Side-chain preferences in a minibinder against a phage gp6-like head-tail connector protein

A tyrosine stands out on the helical surface of the target, lying between a hydrophobic patch and several acidic side chains. The target is a phage gp6-like head-tail connector protein from a Candidatus Bathyarchaeota archaeon, and the binder has 74 residues. All structures here come from modelling, and the effects on binding are predicted from those structures, not measured.

Target sequence: MASVTPEGVRNRINLSSSDIDDPTVTEFIVDACAEVEIETGRTINYSSCLQAEAAAITNLAAIYCLVYISGGVASGLSYKIGSLSVSEAGSGPSLSGKADTLYREAQRLIERLRKPYLGRV

Starting binder: SEEEEKREERKKRFLRILFMFAEAIERFIENGSGVSNDMLFLLIYMYLDRMERFKRYLANEGGEEEEEEERRRQ

In silico complex, binder last:
Amino acid sequence: MASVTPEGVRNRINLSSSDIDDPTVTEFIVDACAEVEIETGRTINYSSCLQAEAAAITNLAAIYCLVYISGGVASGLSYKIGSLSVSEAGSGPSLSGKADTLYREAQRLIERLRKPYLGRV
Amino acid sequence: SEEEEKREERKKRFLRILFMFAEAIERFIENGSGVSNDMLFLLIYMYLDRMERFKRYLANEGGEEEEEEERRRQ
């Protein structure tokens, strides 16, 4: 069984607790869990769930964190977004590319979780 | 019931996230600062994709309610 944590979410996008605090990330984890439940028809305890469930929730929650930082810090936020891009090791994938990957991976996992492994129907 | 409350809570959370995306897109357009056009386009894509998924979910939920009501009438 796997668990979704604020630290795990922040690590997906290389954020620290000074960028976004645990209560805020936890709200996004709950939001992401709700979305995965809607999309898959499952009931999920994000504190003790399948690894595929935890990965989908973590990726979506990380995306929500990025959107929050982008929207919530817009007047002074260009430096945080820029700083995040730089701290991703300078020559790594762009922030938008990383977000796109997280989103596509989350959607792939959700599609696999919608039905038992008996098929895609 | 607890199940109905959970369904409504899930819908509220999904809608909250949609509003957050819309607000972020608005701020990016108004400020035009610090964030690449690629990130803005990705935000718009994700917003539209999530909107479409929410509409499909609501349509399925409505269809289930119609089927239940039709059975009761019969």

The tyrosine is the target's Y103, against which the binder's second helix rests, while its first helix reaches the target's D31 and Y64. Each step mutates the binder and is compared with the parent, the best design up to that point.

1. D49E leaves computed binding essentially unchanged. In the second helix, aspartate already hydrogen bonds to the target's Y103. The longer glutamate keeps that bond and also leans on the tyrosine, without evident gain, so the starting design remains the parent.

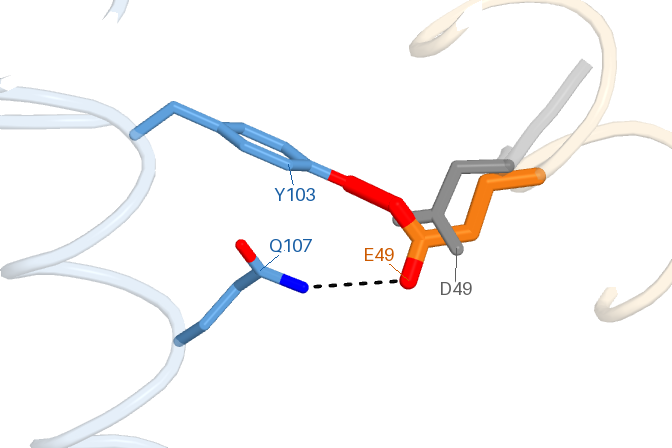
D49E beside the target's Y103 and Q107, with the old side chain in gray, the new one in orange and target residues in blue. Each close-up shows one of several predicted models, with close polar atoms joined by dashes; only those that persist from model to model count as bonds in the text.

2. With V35F, in the loop between the binder's helices, predicted binding stays about level. Valine only grazes the target's I81, whereas phenylalanine lies against S70, S78 and I81. The binder's N31 meanwhile leaves the target's A74, and the mutation is not retained.

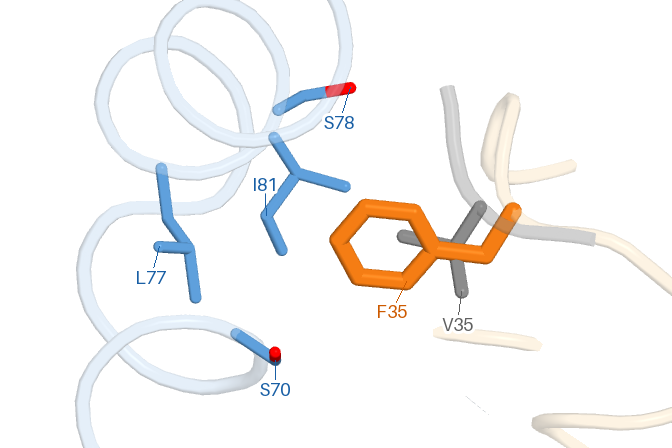
V35F with the target's S70, L77, S78 and I81.

3. R13K/L43A is predicted to impair binding severely. In the parent, R13 of the first helix forms salt bridges with the target's E27 and D31, and L43 of the second covers its V67. The mutant cannot be placed reliably on the target, so its contacts are unknown. Either the loss of arginine's broad charged group or the loss of leucine's bulk could be responsible.

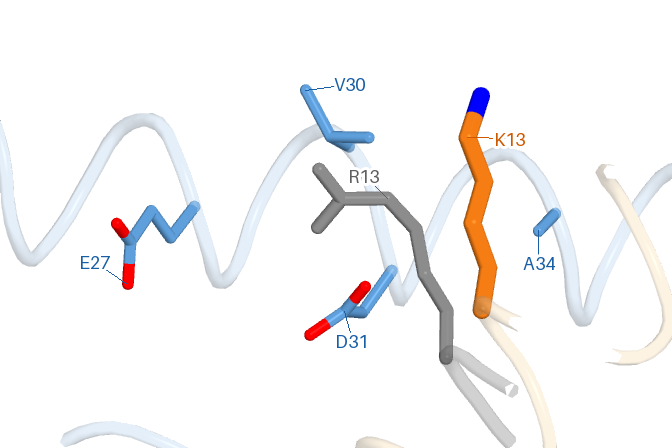
R13K with the target's E27, V30, D31 and A34.

4. L42Y makes no appreciable difference to computed binding. The tyrosine occupies the same patch as leucine, on the target's S96, A99 and D100, and adds hydrogen bonds to the backbone there. Nearby, the binder's Y45 loses the target's Y103 and M46 loses I63, which may cancel the gain. The parent is kept.

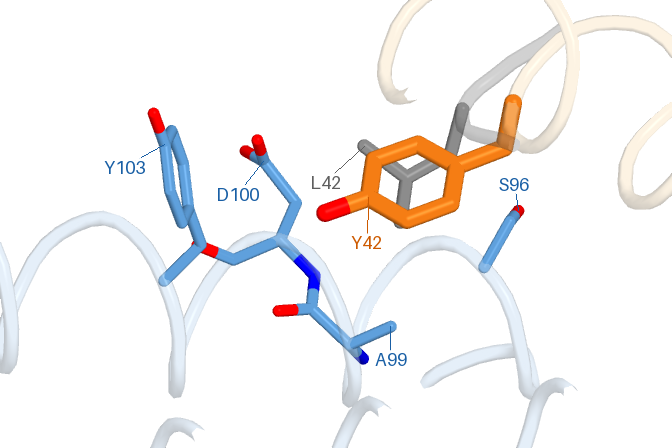
L42Y with the target's S96, A99, D100 and Y103.

5. Computed binding goes down sharply with R13F/F14Y. Phenylalanine at 13 still touches the target's D31 but cannot form salt bridges with it or E27. At 14, tyrosine only brushes I38, where phenylalanine rested on both E35 and I38. Both large losses so far remove R13, which suggests that its pairing with these acids matters, although neither step isolates it.

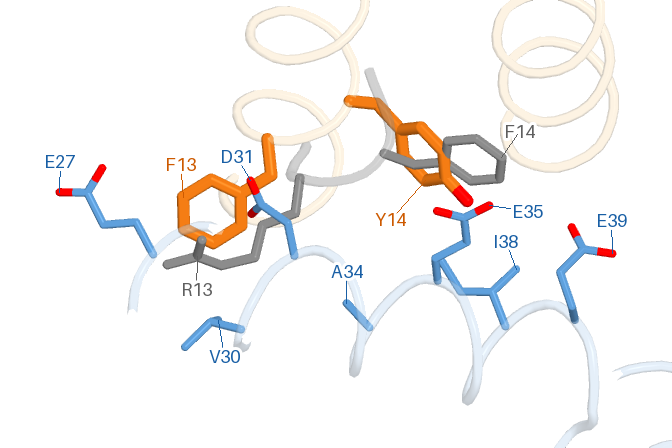
R13F/F14Y with the target's E27, D31, E35 and I38 among the surrounding residues.

6. M46K is predicted to impair binding. From the second helix, methionine spans the target's I63 and Y103, whereas lysine retains only the tyrosine. A charged tip probably suits the hydrophobic I63 less well than methionine's flexible, nonpolar end.

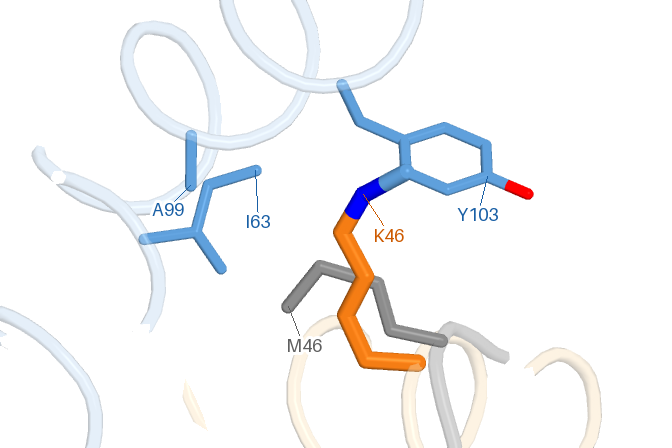
M46K with the target's I63, A99 and Y103.

7. Under D49F/Y57N, computed binding goes down. Phenylalanine at 49 lies against the target's Y103 and Q107 but cannot keep the hydrogen bond to Y103, and the binder's R53 loses its bond to Q107. Asparagine at 57 still reaches the target's I38, though with a smaller, more polar side chain. Either mutation could carry the cost.

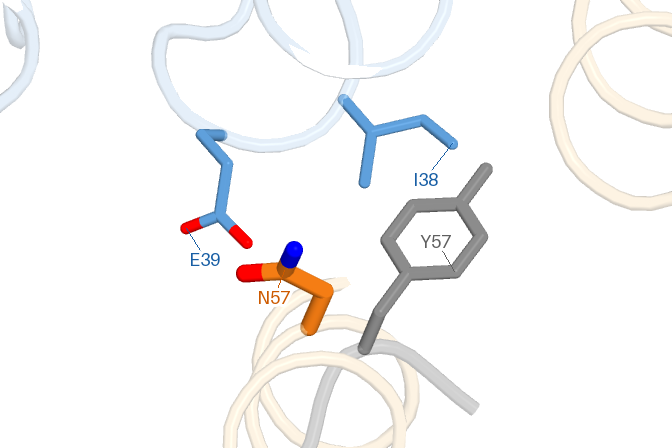
Y57N with the target's I38 and E39.

8. F14M/D49S has little effect on predicted binding, and the parent stands. Methionine takes over the packing against the target's E35 and I38, and serine preserves the hydrogen bond to Y103. Both positions seem to tolerate a replacement that does the same job.

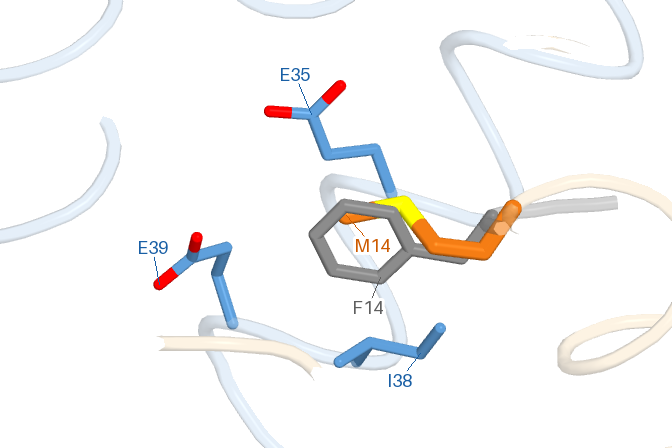
F14M with the target's E35, I38 and E39.

9. D38Y/M46L is predicted to impair binding. In the second helix, tyrosine at 38 settles on the target's S96, which aspartate hardly reached. Leucine at 46 holds Y103 but loses I63, as lysine did. This hints that methionine's reach matters as well as its hydrophobicity, though D38Y may contribute.

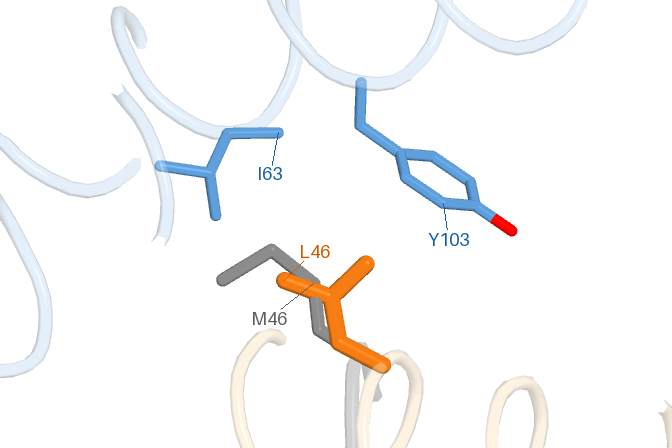
M46L with the target's I63 and Y103.

10. Computed binding goes up with M20L/L43F/D49E, and this design becomes the parent. Leucine at 20 keeps methionine's place among the target's F28, Y64, V67 and Y68, and glutamate at 49 keeps the bond to Y103. Phenylalanine at 43 extends leucine's contact with V67 to L66 and S70, while the binder's R10 gains a hydrogen bond to the target's T43. Fuller coverage of the hydrophobic patch is a plausible cause, and D49E alone was neutral, but no single mutation can be credited.

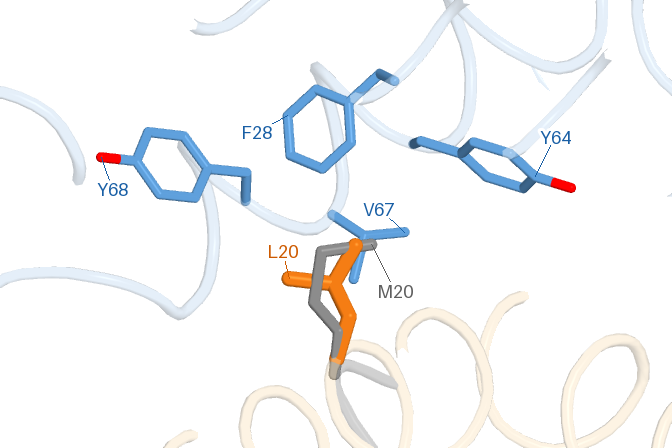
M20L with the target's F28, Y64, V67 and Y68.

11. I17N/L20V, both in the first helix, is predicted to impair binding. Asparagine keeps isoleucine's contacts with the target's D31 and Y64 and adds a hydrogen bond to D31. Valine, apparently too short, loses the whole cluster that leucine touched, and the binder's R13 gives up its salt bridge to E27. The new bond does not seem to offset these losses.

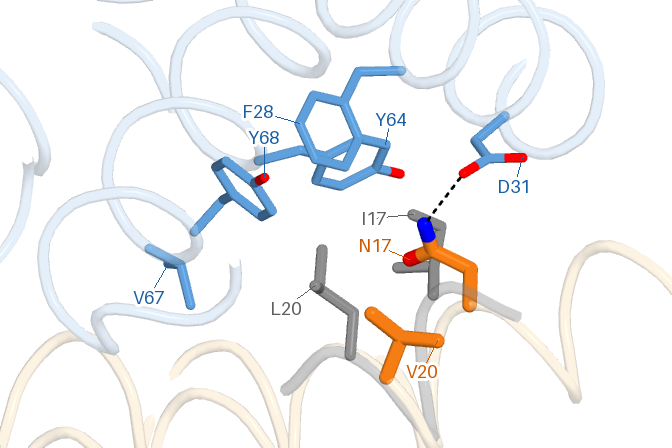
I17N/L20V with the target's F28, D31, Y64, V67 and Y68.

12. R27F/V35F is predicted to improve binding, and both mutations are carried forward. In the first helix, phenylalanine at 27 stays against the target's G71 and G72 without arginine's hydrogen bonds to their backbone. At 35, valine touched only S70 and I81, and the ring now also reaches L66, I69, S78 and L95. This largely nonpolar pocket should suit an aromatic group. However, V35F alone was neutral in step 2, so the gain may depend on R27F or on the mutations inherited from step 10.

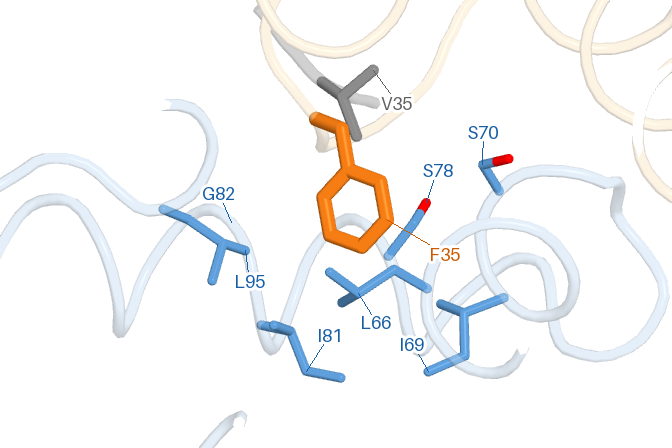
V35F with the target's L66, I69, S70, S78, I81, G82 and L95.

13. With R50K, computed binding goes up, giving a new parent. From the second helix, lysine keeps the salt bridge to the target's E35 but drops arginine's hydrogen bond and packing with Y103. The contacts alone do not account for the improvement.

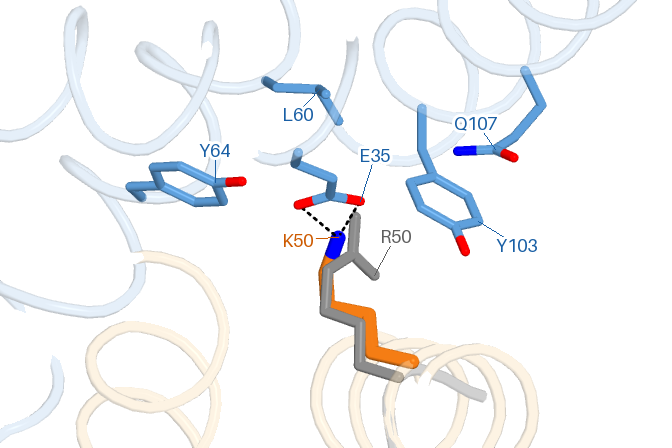
R50K with the target's E35, L60, Y64, Y103 and Q107.

14. G34K is predicted to impair binding. The loop glycine hydrogen bonds through its backbone to the target's S78, whereas lysine finds no lasting partner. The neighbouring binder residue F35 also loses the target's L66, I69 and L95. Glycine's conformational freedom may be what lets the loop seat that ring deeply.

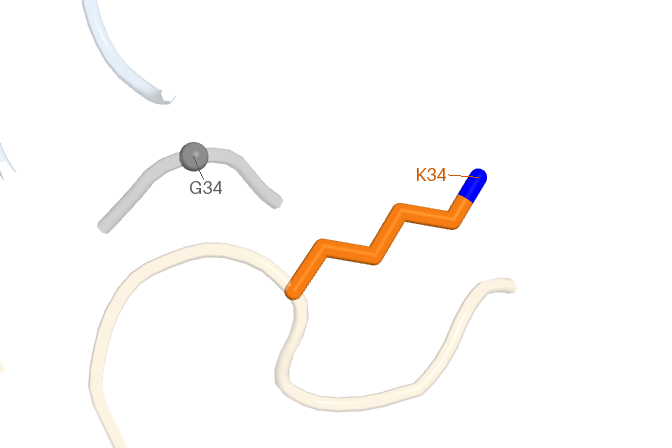
G34K, with the old binder laid onto the new pose and no target residue near enough to be drawn.

15. R16L/L42S brings a large drop in computed binding. Arginine at 16, in the first helix, paired with the target's E27 and D31, and leucine makes no persistent contact in its place. Serine at 42 trades packing on A99 and D100 for a hydrogen bond to D100. The binder's G34 also loses S78, and F35 loses L66 and I69. Lost charge pairing and lost bulk are both plausible causes.

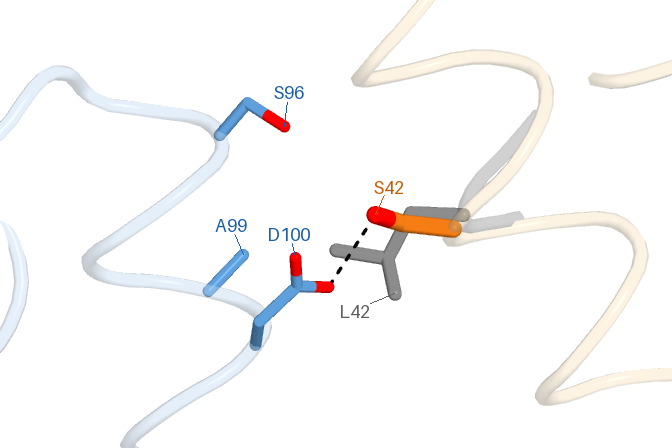
L42S with the target's S96, A99 and D100.

16. Computed binding goes down with E3K/M39L. Position 3, early in the first helix, has no regular contact with the target as either residue. In the second helix, leucine at 39 keeps the target's L95 and S96 but loses A99, and the loop again slips from S78, L66 and I69. M39L is therefore the likelier cause, although an effect of the charge reversal cannot be excluded.

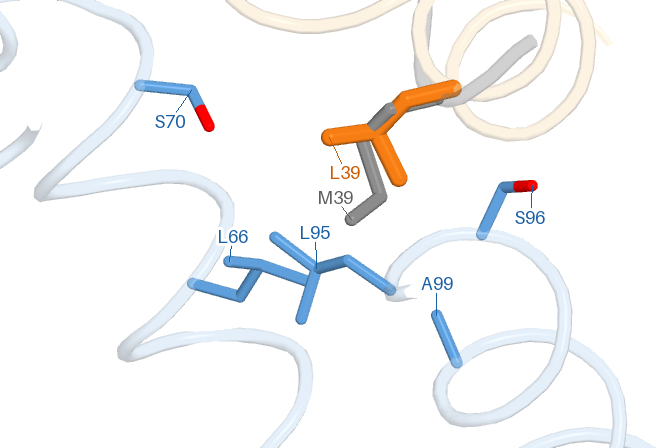
M39L with the target's L66, S70, L95, S96 and A99.

17. G34K/M46I is predicted to impair binding. Lysine at 34 merely skims the target's S78 and lacks glycine's backbone bond, while isoleucine at 46 keeps Y103 but loses I63. G34K was already unfavourable alone, so the share due to M46I is uncertain.

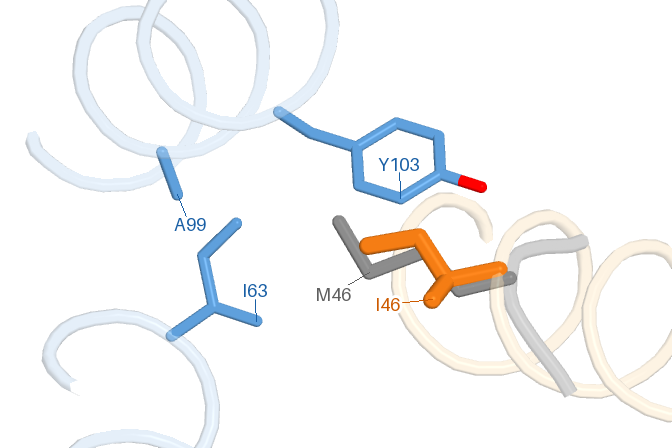
M46I with the target's I63, A99 and Y103.

The best design is that of step 13, which carries M20L/R27F/V35F/L43F/D49E/R50K. Its interface is modelled with confidence, and it is predicted to bind far better than the starting design.

Final binder: SEEEEKREERKKRFLRILFLFAEAIEFFIENGSGFSNDMLFLFIYMYLEKMERFKRYLANEGGEEEEEEERRRQ

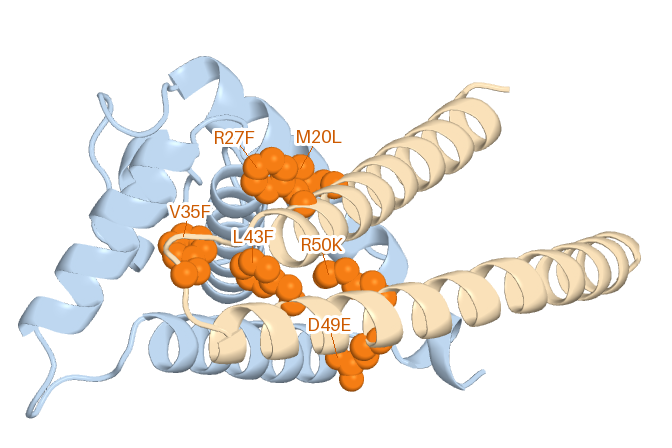
The final complex, with the target in pale blue, the binder in pale orange and the side chains that differ from the start as orange spheres.

For this target, the predictions favor a hydrophobic centre bordered by complementary charges. At the centre, they favor leucine at binder position 20 against the target's F28, Y64, V67 and Y68, and phenylalanine at 43 against L66 and V67. Phenylalanine at 35, preceded by glycine, fills the pocket around I69, I81 and L95, and another at 27 covers G71 and G72, although these hydrophobic gains arose only in combinations. Methionine is favored at 46, where no replacement reaches I63, and more tentatively at 39.

At the border, the predictions favor arginines at 13 and 16 facing the target's E27 and D31, lysine at 50 facing E35, and a side chain at 49 that can hydrogen bond to Y103. They argue against replacing those arginines, putting lysine at 34 or 46, or shrinking the side chains at 20, 42 and 43, though most of this evidence comes from paired mutations.